How do you grip a surface where charged side chains sit right beside greasy ones? Covering a hydrocarbon patch is usually rewarding, but stripping water from a nearby glutamate or lysine has a cost. That is the problem a nanobody (VHH) faces on this target, a restriction system protein containing an Mrr-like N-terminal domain. Every structure and binding effect described here is computed, not measured.

Target sequence: MKKRRKKVAEGEEEPWTKVELLSYLKDAIPYQRILLAALAQVGKEPATSKQVIFLMNEIAKRRPSEGIDKKITGRQIAGARGGLKLRRKQLNKEDIIESSWSSNERDYIYKIKDDYKQIVIDWVKGEKLWIKEEIG

Starting nanobody: QVQLQESGGGLVEAGGSLRLSCLGSGLFEVLNRFGWFRQAPGKEREFVASITRIRGTTNYADSVKGRFTISRDNAKNTVYLQMSSLKPEDTAVYYCAGGLLPRFSVWGQGTQVTVSS

Computed backbone of the complex, before any changes:
Amino acid sequence: MKKRRKKVAEGEEEPWTKVELLSYLKDAIPYQRILLAALAQVGKEPATSKQVIFLMNEIAKRRPSEGIDKKITGRQIAGARGGLKLRRKQLNKEDIIESSWSSNERDYIYKIKDDYKQIVIDWVKGEKLWIKEEIG
Amino acid sequence: QVQLQESGGGLVEAGGSLRLSCLGSGLFEVLNRFGWFRQAPGKEREFVASITRIRGTTNYADSVKGRFTISRDNAKNTVYLQMSSLKPEDTAVYYCAGGLLPRFSVWGQGTQVTVSS
């Protein structure tokens, strides 16, 4: 099988191929799945922690098979991101989520990197975690 | 829950100006997009203008470009529509809207704008 990855400098995290990313997403646990589903469904603009928390709770409510019984807070965002980070670091892969502090919102803002956004959207839809048309 | 309430509507002469306000309450900060729509008697509700929460990116219907300006003050949970060079054709009930998923899922009750010739 031919390797198609771009060579990176020592210690530098590698970009994902589609196959690699889908394999990584397949192993996500419920909080990680819900976080990714929330981020996939925001538009082009980044989402604040408050917006992410709201969306995660809406998804969990509408998808009880995910087994999320507790109200989701910022602790669950941190936990889900930590677990995702551990797994991607073991694979030497870059983060698919961008985050930064917004002084205007007095909150962190998050988005899925543009290169990976459509792959994650398609995965979220296939996992039946897309709720955008159900919220009204 | 989010609630939106318009104000500032009324009667104005053609060529005049009017400023509509939309005050948000409840979980207003979860909305990432705000808009104004209008509905004239016997017509379907039509898009007027929109603005995004974080970047402030605006979009306008062709019929109002250059005459109307949408803005927001996130600290005051308020969205504005500054209307100028008003025409009788602008007569409508104006609705404030907001959304996160879908684009616009929360609506105000509307405020009447009447432009006399």
């Amino acid at each position: 099988m031919k390797k198609r990855r771009k060579k990176v400098a020592e210690g530098e995290e590698e970009p994902w191929t589609k196959v690699e990313l889908l394999s990584y997403l397949k192993d996500a646990i419920p909080y990680q799945r819900i976080l990714l589903a929330a981020l996939a469904q925001v538009g082009k603009e980044p989402a604040t922690s408050k917006q992410v928390i709201f969306l995660m709770n809406e998804i969990a409510k509408r998808r009880p098979s995910e087994g999320i019984d507790k109200k989701i807070t910022g602790r669950q965002i941190a936990g889900a991101r930590g677990g995702l980070k551990l797994r991607r670091k073991q694979l030497n892969k870059e983060d698919i989520i961008e985050s930064s502090w917004s002084s205007n919102e007095r909150d962190y803002i998050y988005k899925i990197k543009d290169d990976y956004k459509q792959i994650v959207i398609d995965w979220v839809k296939g996992e039946k975690l897309w709720i955008k048309e159900e919220i009204g | 829950q989010v609630q939106l309430q318009e104000s500032g509507g009324g009667l104005v002469e053609a060529g005049g100006s009017l400023r509509l306000s939309c005050l948000g309450s409840g979980l207003f900060e979860v909305l990432n997009r705000f808009g104004w729509f209008r509905q004239a008697p016997g017509k379907e509700r039509e898009f007027v203008a929109s603005i995004t929460r974080i970047r402030g990116t605006t979009n306008y219907a062709d019929s109002v470009k250059g005459r109307f300006t949408i803005s927001r003050d996130n600290a005051k949970n308020t969205v504005y529509l500054q209307m100028s060079s008003l025409k009788p054709e602008d007569t409508a009930v104006y609705y404030c809207a907001g959304g996160l998923l879908p684009r616009f899922s929360v609506w105000g009750q509307g405020t009447q704008v009447t432009v006399s010739s």

Residues are numbered sequentially along each chain, not by an antibody scheme. All mutations are in the nanobody, and each design builds on the best so far, the working design.

Arg53, in the binding loop CDR2, lies against the target's Glu105 and forms a salt bridge with it. Does R53Y leave binding better or worse? Worse, the prediction says. The variant has no reliable placement on the target, so the lost charge pair is only a plausible cause. Arg53 stays.

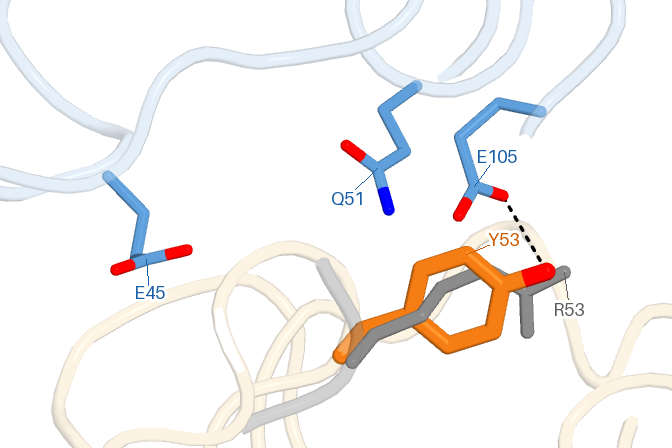
R53Y, with the old side chain in gray, the new one in orange, and the target's Glu45, Gln51 and Glu105 in blue. Throughout, dashed lines are the polar contacts of just the one model drawn; the text counts only contacts that most of the models share.

Now combine R53Y with P102Y, replacing a CDR3 proline that just grazes the target's Lys132. Is predicted binding stronger or weaker? Weaker, and the pair is dropped. Again there is no trustworthy structure, but the second tyrosine apparently cannot make up for losing Arg53.

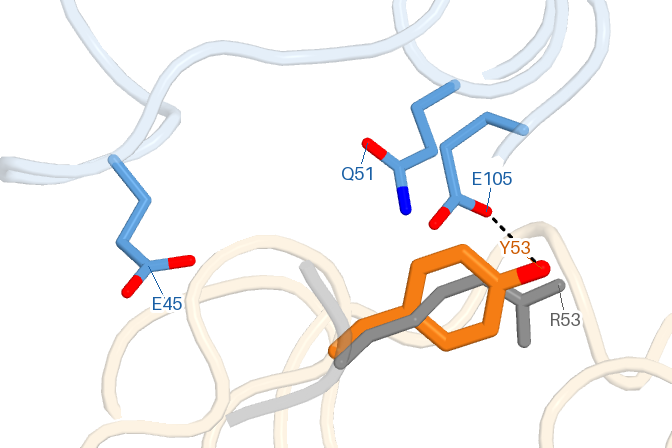
The R53Y half of the pair, near the target's Glu45, Gln51 and Glu105.

The binder's Ile54 rests against the target's Glu45 and Glu105, and its backbone hydrogen-bonds to Glu45. Would you expect I54Y to destabilize the complex? Yes, the predicted loss is large, so isoleucine stays. The new contacts cannot be placed with confidence, though the long, rigid ring may simply not fit.

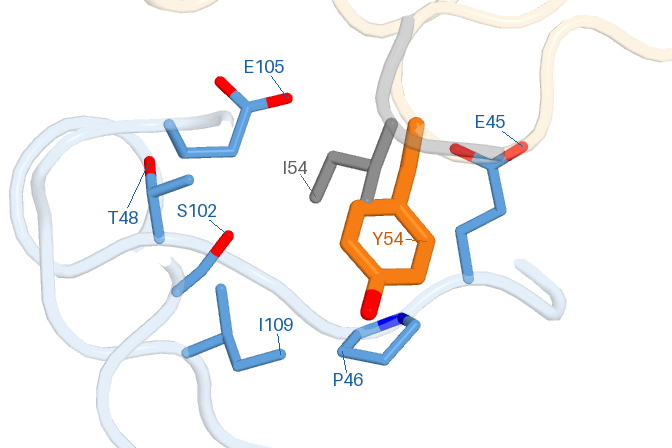
I54Y among the target's Glu45, Pro46, Glu105 and Ile109.

Back in CDR3, Pro102 still makes only its glancing contact with the target's Lys132. If P102R were the only change, would binding remain the same? No, it is predicted to increase greatly, and this becomes the working design. Arg102 itself only brushes the target's Lys132 and Glu133. Elsewhere, the binder's Thr52 settles against the target's Glu45 and its Ser105 hydrogen-bonds to the target backbone at Gly136, while its Leu100 leaves the target's Gln51. These shifts hardly explain so large a gain. A positive charge may suit the target's glutamate-rich tail, or removing proline may free the loop.

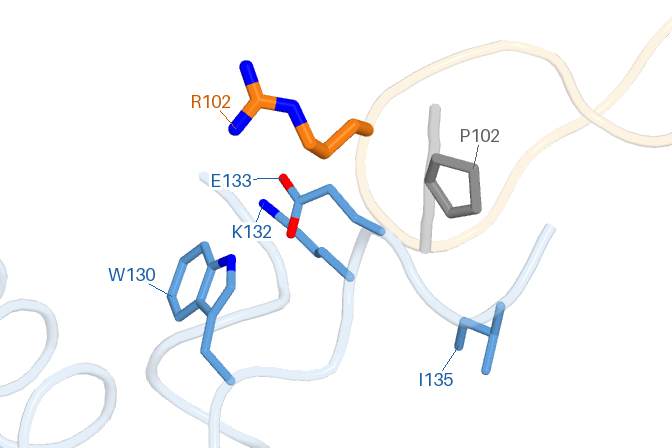
P102R beside the target's Trp130, Lys132, Glu133 and Ile135.

The binder's Thr52 and Ile54 both hydrogen-bond to the target's Glu45, and the isoleucine now touches the target's Pro46, Glu105 and Ile109. Is T52R with I54P worth synthesizing for tighter binding? No, it is predicted to bind far worse. Pro54 still packs into the site, but Arg52 scarcely reaches Glu45, and the hydrogen bonds to that glutamate from binder positions 52, 54 and 55 vanish. Proline has no backbone NH to donate, which probably contributes, although either mutation could be responsible.

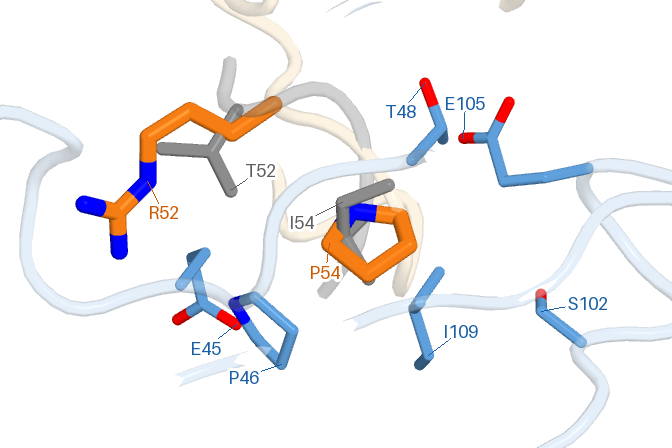
T52R and I54P near the target's Glu45, Pro46, Glu105 and Ile109.

The binder's Arg55 touches the target's Glu45 and bonds to it through the backbone, but sits near the like charge of the target's Lys111. In CDR3, Leu101 nestles against the target's Gln41, Leu55, Lys132 and Ile135. Does R55W with L101F favor binding or disfavor it? Neither, by prediction, so the working design stands. Trp55 keeps the backbone bond and spreads over the target's Lys44, Glu45 and Pro46, while Phe101 trades Lys132 and Ile135 for Ile131 and Glu133. Hydrogen bonds to the target's Val42 and Gly136 disappear, so gains and losses may cancel.

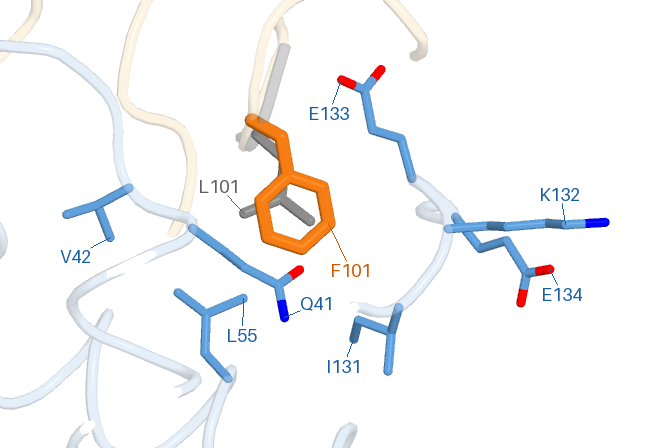
L101F among the target's Gln41, Leu55, Ile131 and Glu133.

In CDR1, Glu29 leans on the target's Lys50. Does shortening it with E29D tighten the nanobody's hold or loosen it? Neither; predicted binding is about equal, and the mutation is not kept. Asp29 forms a salt bridge with the lysine, but such pairs compete with water and may add little.

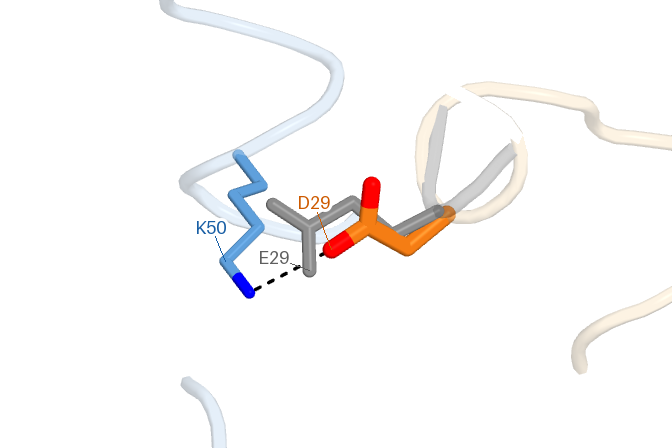
E29D beside the target's Lys50.

R55S with R102Q removes the arginine beside the target's Glu45 and the one skimming its Lys132 and Glu133. Stronger or weaker? Computed binding is about the same, so both arginines remain. Ser55 adds a side-chain hydrogen bond to Glu45 and Gln102 packs against Lys132, while the binder's Ser105 loses its bond to the target's Gly136. Position 102 may not strictly need a charge, although one mutation could be masking the other.

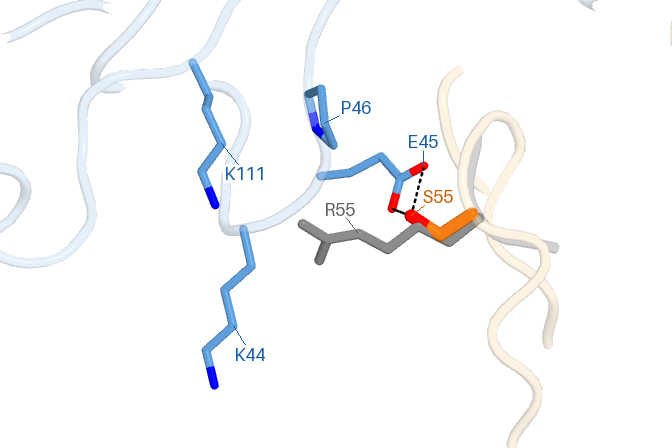
R55S near the target's Lys44, Glu45, Pro46 and Lys111.

L101N puts a similarly sized amide where leucine meets the target's Gln41, Leu55, Lys132 and Ile135. Should that destabilize the complex? Yes, severely in the prediction, and leucine stays. Asn101 touches the target's Glu133 and makes a backbone hydrogen bond to it, but abandons all of leucine's partners. New packing elsewhere does not compensate, suggesting that this spot needs a hydrophobic side chain.

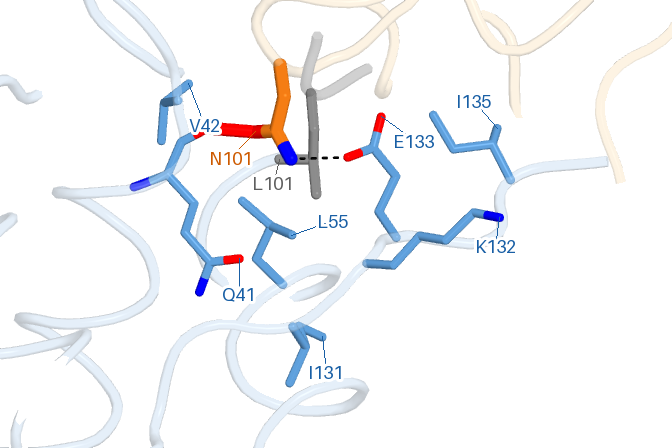
L101N among the target's Gln41, Leu55, Glu133 and Ile135.

The backbone of the binder's Leu31 hydrogen-bonds to the target's Gln51, while Ile54 in CDR2 sits among the target's Pro46, Glu105 and Ile109. With L31D and I54F as the only changes, would binding hold steady? No, it is predicted to fall sharply, and neither is kept. Phe54 finds packing, but Asp31 hardly touches Gln51, and the binder's Thr52 loses its hydrogen bond to the target's Glu45. The ring may displace CDR2, though the two effects cannot be separated.

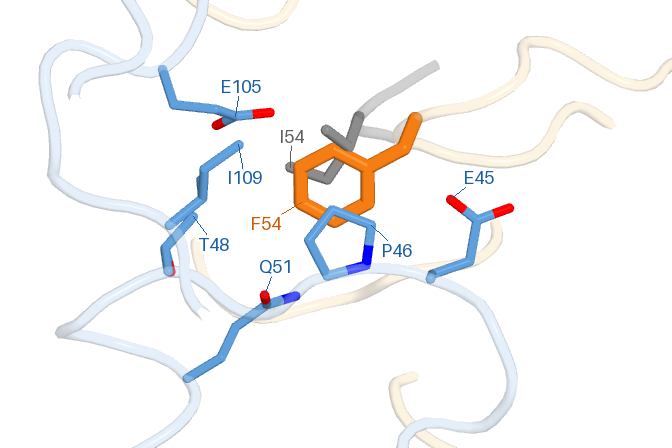
I54F among the target's Glu45, Pro46, Thr48 and Glu105.

Val30 in CDR1 touches the target's Phe54 and makes a backbone hydrogen bond to its Gln51. Is it worth making V30T together with I54K, which replaces the isoleucine next to the target's Glu45 and Glu105? No, binding is expected to be far worse. No dependable structure emerges to explain this, although both mutations make a greasy contact more polar.

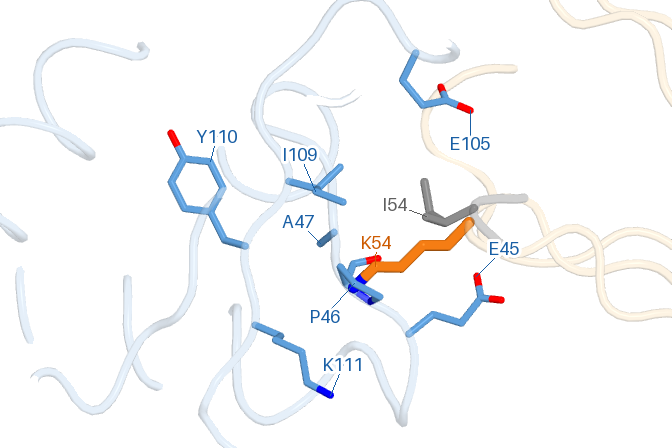
I54K laid onto the earlier design's pose, near the target's Glu45, Pro46, Glu105 and Ile109.

R55Y replaces the arginine that lies on the target's Glu45, close to its Lys111. Does this favor binding or disfavor it? The prediction favors it, and Tyr55 joins the working design. It keeps the backbone bond and covers both Glu45 and the neighboring Pro46. Aromatic rings pack well against proline, and removing the repulsion with Lys111 may help too. Over in CDR3, Arg102 now touches the target's Trp130 and hydrogen-bonds to its Ile131 and Glu134, though the loop gives up some other contacts.

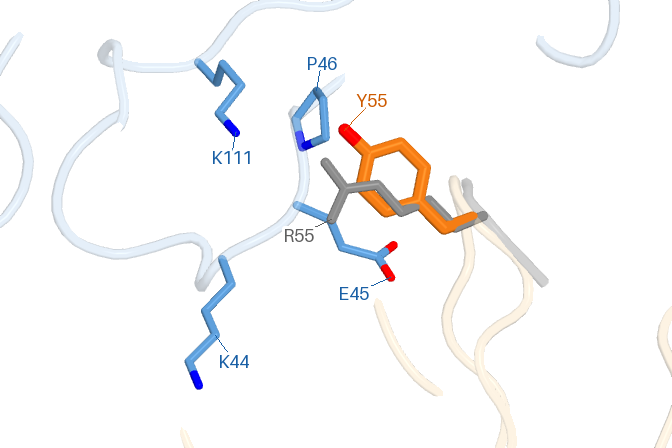
R55Y beside the target's Lys44, Glu45, Pro46 and Lys111.

With that ring lying across the target's Glu45 and Pro46, does Y55S leave binding better or worse? Worse, as modeled, so tyrosine stays. Ser55 hydrogen-bonds to Glu45 but loses the backbone bond and the packing, which a small polar group apparently cannot replace.

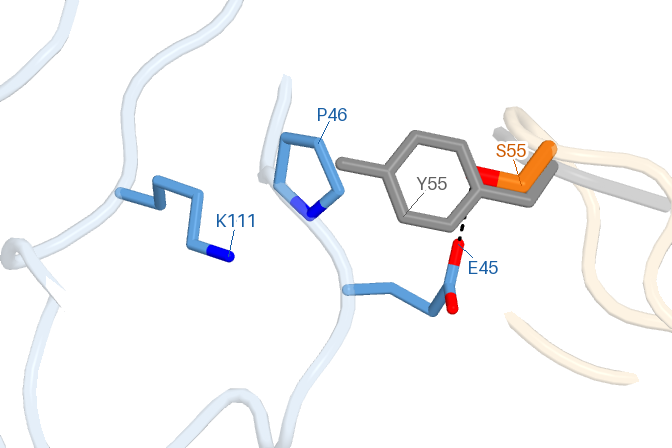
Y55S near the target's Glu45, Pro46 and Lys111.

Y55N offers the same target residues a midsized amide in place of the ring. Stronger or weaker? Predicted binding is weaker, and the mutation is set aside. Asn55 retains both the backbone bond and the contact with the target's Glu45 but misses its Pro46, hinting that covering the proline matters.

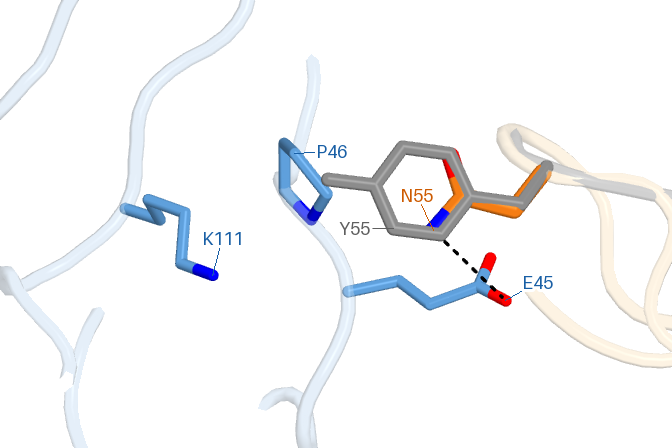
Y55N near the target's Glu45, Pro46 and Lys111.

Ser105 in CDR3 now touches the target's Glu134 and hydrogen-bonds to the backbone of its Ile135. Would you expect S105E to destabilize the complex? Yes, that is the prediction, and serine stays. The binder's new Glu105 finds no lasting partner, and its Arg102 loses its hold on the target's Trp130, Ile131 and Glu134. Repulsion from the acidic tail is a likely cause.

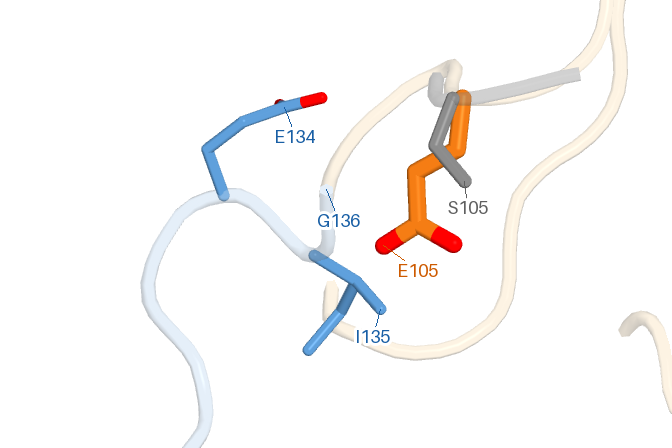
S105E beside the target's Glu134, Ile135 and Gly136.

In the working design, Glu29 both touches and forms a salt bridge with the target's Lys50, while Gly99 in CDR3 has no consistent target contact. Would binding stay the same with E29D and G99S together? No, it is predicted to increase, and both are carried forward. Asp29 keeps the salt bridge, Ser99 grazes the target's Glu134, and the binder's Val30 swaps a hydrogen bond for packing against the target's Lys50 and Gln51. E29D was neutral earlier, so serine may be helping by steadying CDR3. But G99S is untested alone, and the contacts offer no clear explanation.

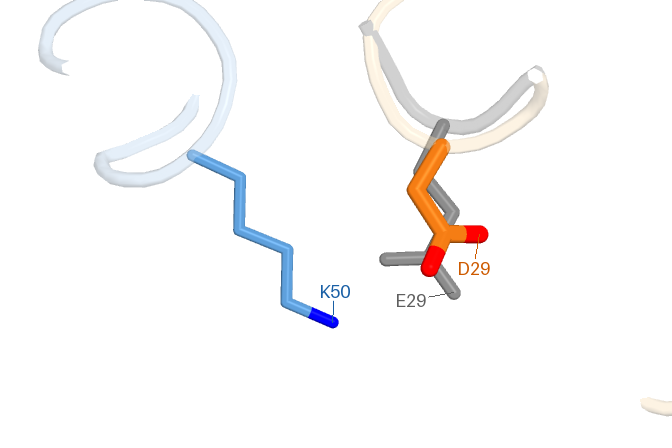
The E29D half of the pair, beside the target's Lys50.

The binder's Ile54 now contacts the target's Glu45, Pro46, Glu105 and Ile109, with its backbone bond to Glu45 intact. Is I54K alone worth synthesizing? No, predicted binding is far worse. Lys54 does form a salt bridge with Glu45, but the packing and backbone bond are lost, the nanobody shifts, and its Thr52 lets go of the same glutamate. A charge pair seems a poor substitute for a snug fit.

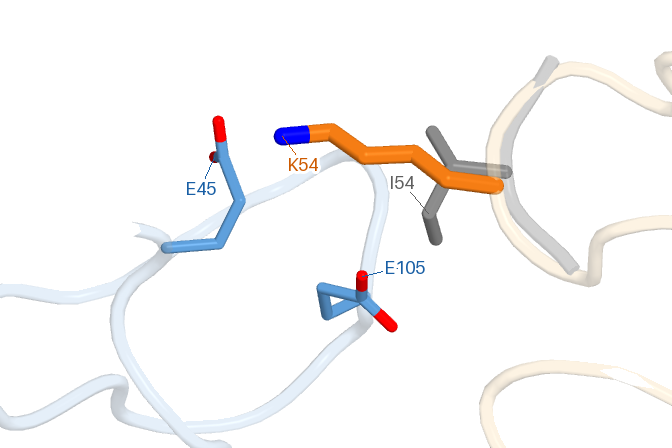
I54K with the old binder laid onto the new pose, near the target's Glu45 and Glu105.

Y55F removes just the hydroxyl from the ring covering the target's Glu45 and Pro46. Does that favor binding or disfavor it? Neither, the prediction suggests, so tyrosine is retained. Phe55 makes the same contacts, implying that the ring does the work.

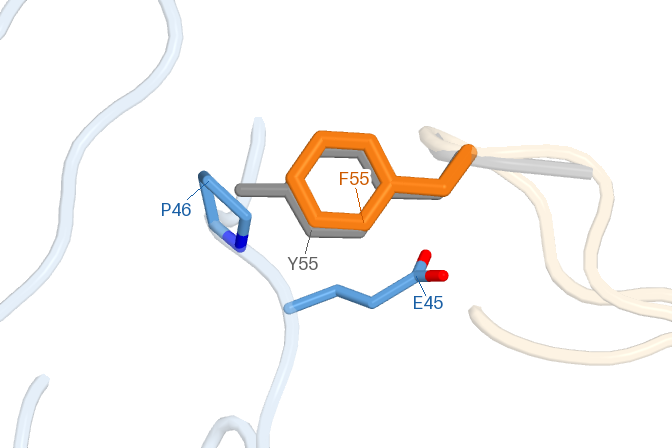
Y55F beside the target's Glu45 and Pro46.

The best design overall carries E29D, R55Y, G99S and P102R. It is predicted to bind far better than the starting nanobody, with a confidently modeled interface.

Final sequence: QVQLQESGGGLVEAGGSLRLSCLGSGLFDVLNRFGWFRQAPGKEREFVASITRIYGTTNYADSVKGRFTISRDNAKNTVYLQMSSLKPEDTAVYYCAGSLLRRFSVWGQGTQVTVSS

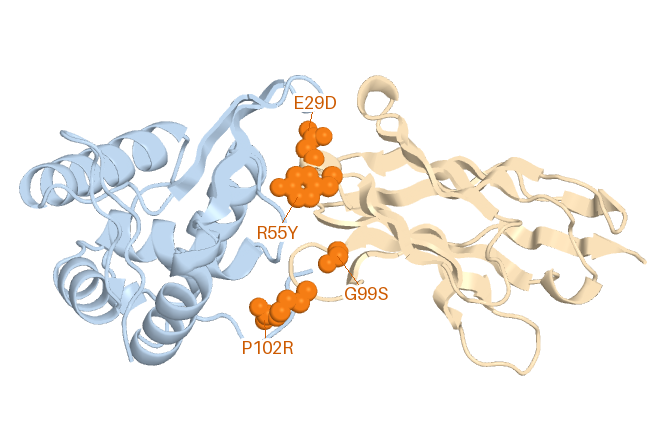
The final complex, with the target in pale blue, the binder in pale orange and the side chains changed by E29D, R55Y, G99S and P102R as orange spheres.

So what does this target want? The predictions favor a CDR2 that holds the target's Glu45 with hydrogen bonds from Thr52 and the backbone at positions 54 and 55. In that loop, they favor Arg53 paired with the target's Glu105, a compact hydrophobic isoleucine at 54, and tyrosine or phenylalanine at 55 to cover the target's Pro46.

In CDR3, they favor a hydrophobic residue at 101, arginine over proline at 102 (glutamine may also serve), and a small, neutral serine at 105 beside the target's acidic tail. Ser99 is favored in company with Asp29. In CDR1, either acidic residue at 29 can pair with the target's Lys50, while Val30 and Leu31 hold on to the target helix bearing Gln51 and Phe54.

The changes to avoid are tyrosine at binder position 53, a small polar replacement for the ring at 55, asparagine at 101 and negative charge at 105. Above all, the predictions favor leaving Ile54 alone: every design that replaces it, whether with an aromatic, proline or lysine, is expected to bind far worse.